# Designing a minibinder against an Actinomycetota sigma-70 factor

The target was an RNA polymerase sigma-70 factor from Actinomycetota, possibly a single domain of it.

Target sequence: MPDEDFQSFVEQRYTALLRTAYLLCGSHDRAEDVLQNALAAALPKWRRMDHPDAYVRRVMVNQLANDWRRPIREIVTAVLPDRASRDTAFEERDELWTALRKLPVRMRAVLVLRYWEDRSEQETAEILGVSAGTVKSTASRGLARLRELVEPRQSSALSTVNGGN

Starting binder: PSEVLRELKRRFEEAARENPDVEVEEMYDRLSEIAEEVMDEFEEEYGDLLSEEEIEAVRVRAEFQKFVAILEYAVELERRRRRR

Backbone model:
């Protein structure tokens, strides 16, 4: 979508992208860093970019999979909405939330894109640069892995967490 | 506002209980329909009383509740099918 300028894109989509980033990385500070890095990567390519929403998401996932950080907030801050809500830490404290954060980043990304952003297997595949079949199998394995992580791992033999849910 | 979120949670739990063996994609569609109905009624009833920011905050919380409900359903479905 080259018809929309970069500033308008950021203003209109920053909050939604930040929420996705938060679900991907589980930390508000990291989510802002990851998103700002992805936006900075998009800026020099903006005029040639066909699918900026997909591109920004792909960059965020790749950065998290590579586990790198850069101090890039100064560059993008000039275009950020001043009043954008940055408080997305409304997660519930339950084991499922904790388990989600233990998944490999690409597996977590599939679940977030499919079930948080309501994207089809095909759309998710296009965003992540994999086949739709890979999206389907990765989602299945992600759900199975969540089940394993939520069940007390042989911890019934230890029984030391009887204080709560 | 918090009443609508409690209503959503109750209806999500009910849908999962009443349809314990549908595929995850079908449950997602069912929960999305529920969320759309409840949020549409909420916005129609409160659209003139709340700021856009307040309505958006509720919408975000509703989407998060749906996300959690879908994940819980998927995990439970897999547990049930393997333990049978």

All structures here were computed, and each change in binding reflects how a structure prediction model rated that variant's interface, not a measurement.

## The binder's third helix and its neighbor

The first design, V60Y/I70M/L71P, was predicted to impair binding. These third-helix residues had rested against the target: V60 on R19, I70 on Y115, and L71 on L96 and L146. The variant could not be placed reliably. Proline disrupts helices, making L71P a suspect, though it was not tested alone.

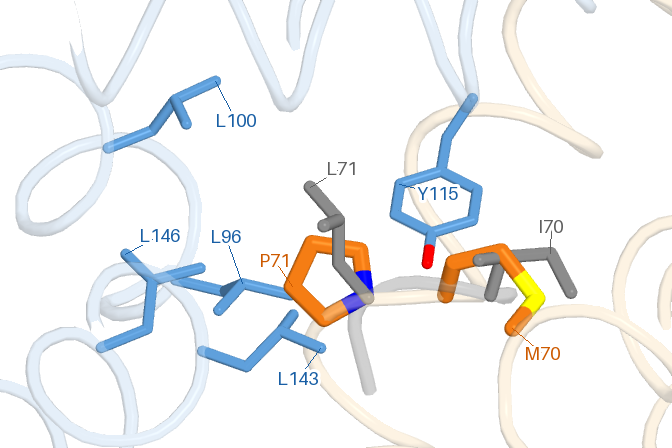
L71P and I70M are overlaid on the earlier pose near target L96, Y115 and L146, with old side chains gray, new ones orange and target residues blue. Each close-up shows one of several predicted models, with close polar atoms joined by dashes; the discussion ignores those that don't recur across predictions.

Y28F/E56K/A74M was predicted to destabilize the complex severely, and its pose was uncertain. Y28, on the binder's second helix, lost the hydroxyl that probably made its hydrogen bond to target D118. E56K reversed a charge that had paired with target R19, and A74M added bulk where alanine had met target L143. Any of these could have contributed.

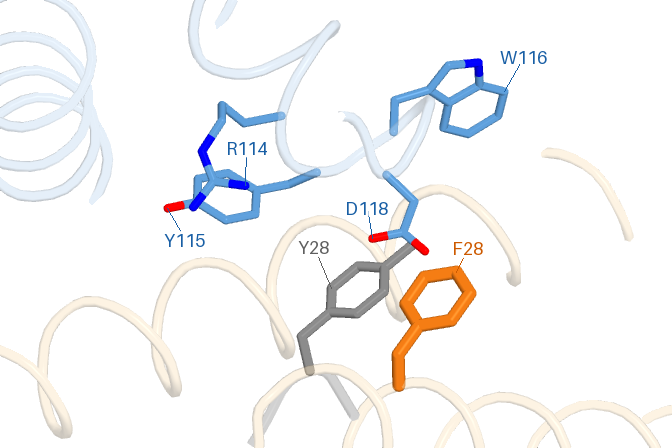
Y28F is shown with target R114, Y115, W116 and D118.

A large predicted loss of binding also followed E63V/F64K/F67V, with no dependable pose. All three original residues had touched target W116. F64 also lay against target F90 and W97, and F67 against L23, L100, V112 and Y115. A charged lysine and a short valine were probably poor substitutes on so hydrophobic a surface.

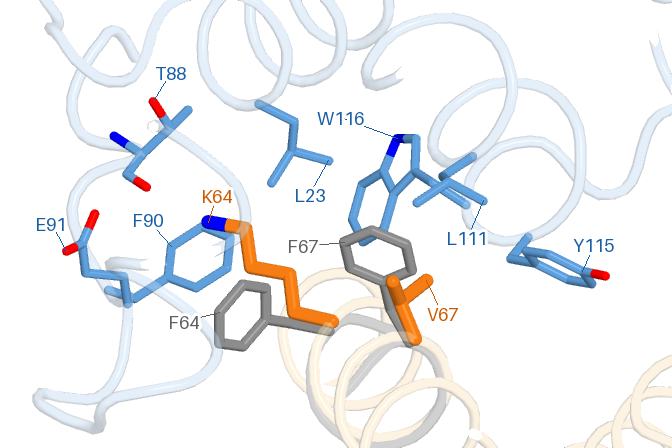
F67V and F64K are overlaid on the earlier pose near target L23, F90, Y115 and W116.

R61W left predicted binding about the same. The pose shifted, but tryptophan leaned on target F90 as arginine had, with no evident benefit from its rings. The starting binder remained the running best.

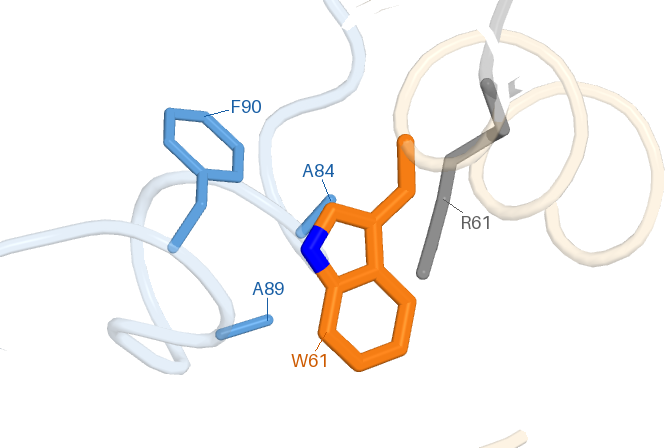
R61W is shown beside target A84, A89 and F90.

E63Q was predicted to improve binding and became the running best. Glutamine kept the packing on target W116 and added a hydrogen bond to its backbone. A likely reason is that the amide can donate a hydrogen bond, which a charged glutamate cannot. Elsewhere, binder E25 gained a hydrogen bond to target Y115.

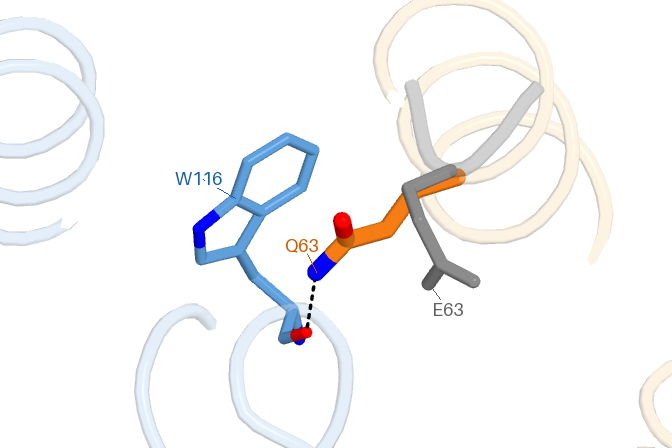
E63Q is shown next to target W116.

## Around target Y115, W116 and R19

On that background, Y28L/V60E/F67M was predicted to impair binding sharply, leaving no clear placement. Leucine could not reproduce Y28's side-chain hydrogen bond to target D118. V60E put a charge where valine had met target R19 and F90, and F67M swapped a rigid ring for a flexible chain. Their effects could not be separated.

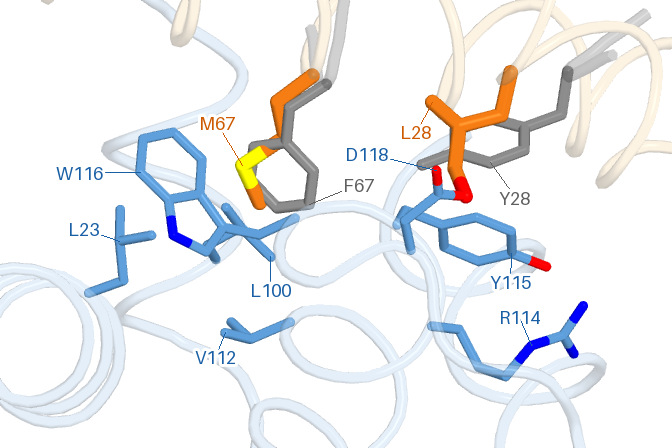
F67M and Y28L are shown among target L100, V112, Y115, W116 and D118.

F67Y/I70V/E72K likewise caused a large predicted destabilization and an unresolved pose. Tyrosine added a hydroxyl to the ring nestled against target L100 and V112, where a polar group may be costly to bury. However, I70V also shortened the side chain on target Y115, and E72K reversed a charge at the edge of target L96.

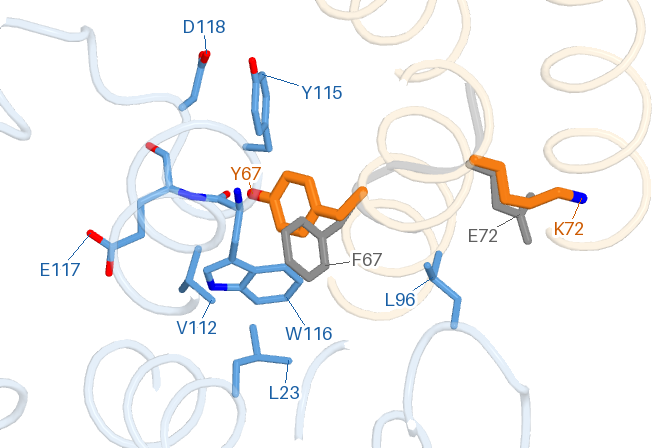
F67Y and E72K are overlaid on the earlier pose near target L96, V112, Y115 and W116.

V60A alone was predicted to weaken binding. Valine had packed against target R19 and F90, which alanine only grazed. Binder E25 and Y28 also lost hydrogen bonds to target Y115 and D118, suggesting that the valine helped seat the wider interface.

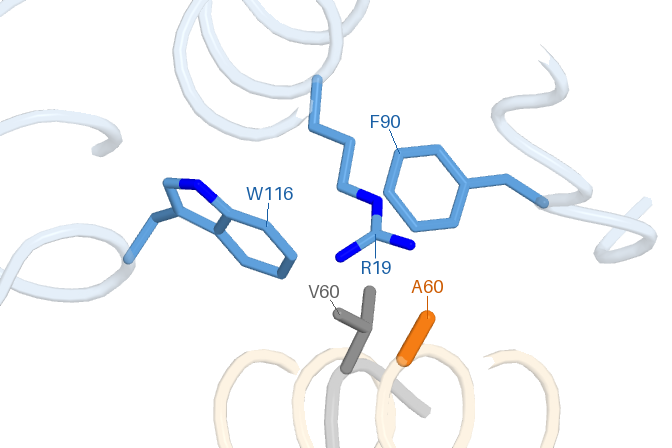
V60A is shown with target R19, F90 and W116.

With F67G, the complex was predicted to be far less stable, and the binder had no trustworthy position. This mutation removed the ring lying against target L100, V112, Y115 and W116. Lost hydrophobic packing probably explained much of the result, although glycine can also loosen a helix.

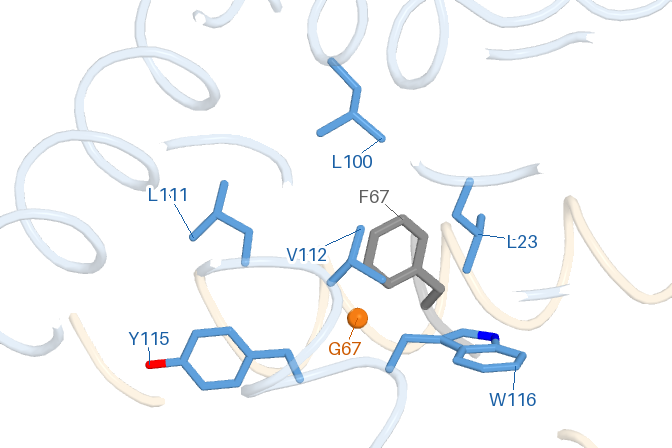
F67G is shown amid target L23, L100, V112, Y115 and W116.

## The binder's second helix

E25M was predicted to impair binding greatly. Glutamate had formed a salt bridge with target R114 and a hydrogen bond with Y115, whereas methionine merely brushed R114 and D118. Those polar bonds apparently outweighed any repulsion between E25 and nearby target E121.

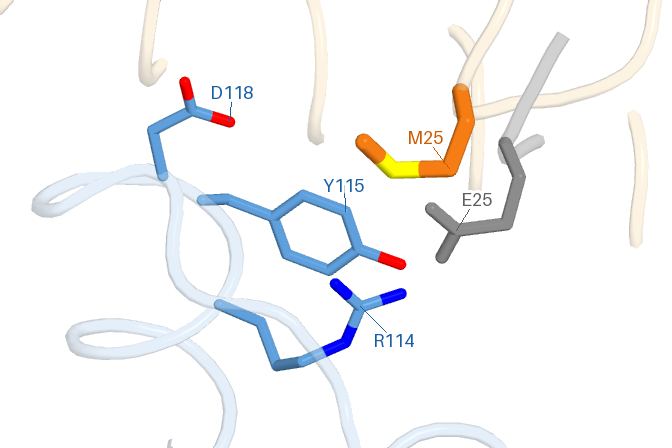
E25M is shown with target R114, Y115 and D118.

Next door, V24A was predicted to destabilize the complex. Alanine scarcely reached target Y115, which valine had packed against, and the hydrogen bonds from binder E25 and Y28 to that tyrosine disappeared. The valine seemed to support its polar neighbors.

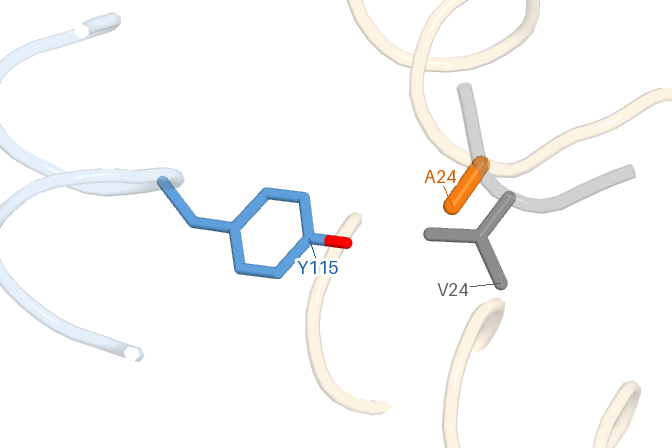
V24A is shown beside target Y115.

Y28A/V60A/E78K also impaired predicted binding. A28 made no lasting contact, giving up the tyrosine's bonds to target Y115 and D118, while A60 kept target R19 but lost F90. On the third helix, K78 left target R147 and hydrogen-bonded to S140. Since V60A had been unfavorable alone, the cost of the other mutations was unclear.

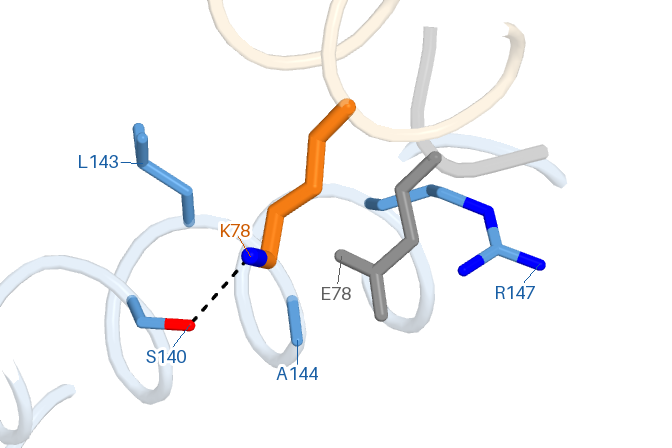
E78K is shown with target S140, L143, A144 and R147.

E25D/Y28H/V68D was predicted to stabilize the complex and replaced the running best, with Q63 retained. D25 preserved the bonds to target R114 and Y115. H28 still packed on target Y115 and D118 and hydrogen-bonded to D118, though the bond to the Y115 backbone was gone. D68 touched target L96 as valine had. Binder K66 gained a salt bridge to target D118, which may have helped, but no individual mutation could be credited.

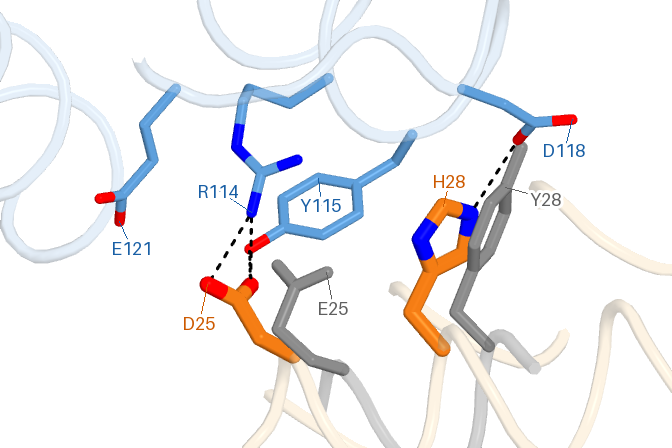
Y28H and E25D are shown with target R114, Y115, D118 and E121.

## From target F90 to R147

F64Y/E78D/R82A made little difference to predicted binding and was not kept. In a shifted pose, Y64 added target F90 to the phenylalanine's contacts with W97 and W116, and D78 formed a salt bridge with target R147. A82 removed a positive charge near R147 but also lost its packing there. Gains and losses may have cancelled.

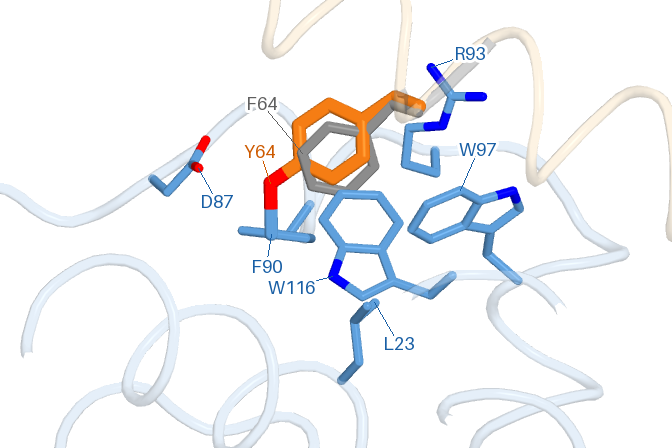
F64Y is shown among target L23, F90, W97 and W116.

D25V/D68N/L71N was predicted to destabilize the complex badly. The binder adopted a different pose, with V25 on target A89 and R93, N68 on W116, and N71 on Y22. Removing the acid paired with target R114, and the leucine packed on L96 and L146, plausibly undid the original fit.

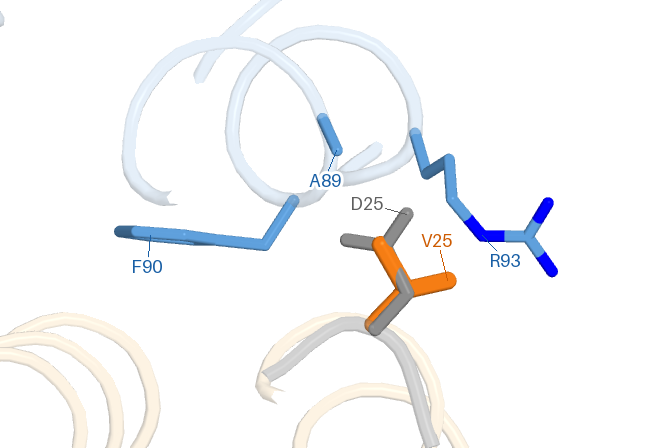
D25V is shown near target A89, F90 and R93, with the old binder overlaid on the new pose.

For A16G/E18Y/A74S, binding was predicted to be much poorer. Positions 16 and 18, on the binder's first helix, made no persistent target contact before or after. S74 still met target L143, although the pose moved. The contacts did not explain so large a loss; glycine may have weakened the fold, or serine may have suited the leucine poorly.

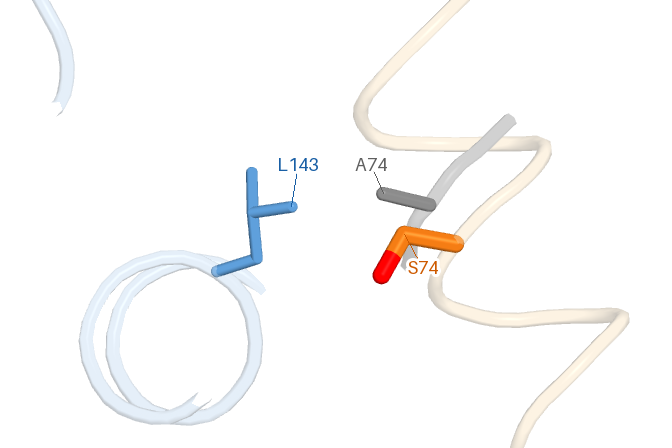
A74S is shown against target L143.

F64M/E72W/E78S was predicted to improve binding and was carried forward. As the pose shifted, M64 kept target W97 and W116 and also reached A89 and F90. Whereas E72 had only skimmed target L96, tryptophan packed on L96, V150 and R153. S78 hydrogen-bonded to target R147, where glutamate had simply packed. Binder R79 also gained contacts with target R147, V150 and P152. Broader packing was a plausible cause, though the mutations were only tested together.

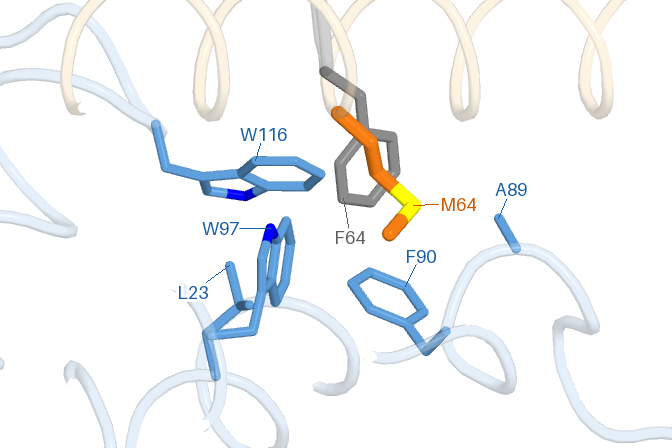
F64M is shown with target L23, A89, F90, W97 and W116.

## The whole interface

The best design overall carried E25D/Y28H/E63Q/F64M/V68D/E72W/E78S. It was predicted to bind far better than the starting binder, with a confidently modelled interface.

Final binder: PSEVLRELKRRFEEAARENPDVEVDEMHDRLSEIAEEVMDEFEEEYGDLLSEEEIEAVRVRAQMQKFDAILWYAVELSRRRRRR

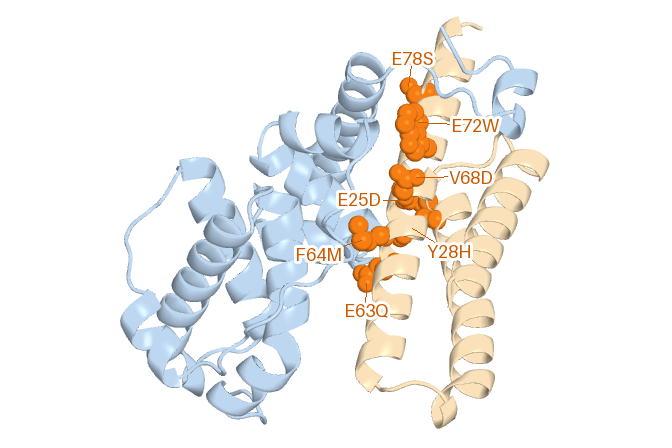
The final complex is shown with the target pale blue, the binder pale orange and the mutated side chains as orange spheres.

The predictions favored a hydrophobic face on the binder's third helix, centered on F67 against target L100, V112, Y115 and W116. Beside it, binder position 64 accommodated phenylalanine, tyrosine or methionine, and L71 covered target L96 and L146. Binder W72 extended this face toward target V150, although its separate value was untested. Valine was preferred to alanine at binder positions 24 and 60.

Around this core, the predictions favored polar partners: an acid at binder position 25 for target R114, tyrosine or histidine at 28 for target D118, and glutamine at 63 for the target W116 backbone. Binder positions 61 and 78 appeared more tolerant.

The clearest changes to avoid, on these predictions, were removing the F67 ring, making binder position 25 hydrophobic and trimming either valine. Proline or asparagine at 71, lysine at 64 and replacements for A74 also merited caution, though they appeared only alongside other mutations.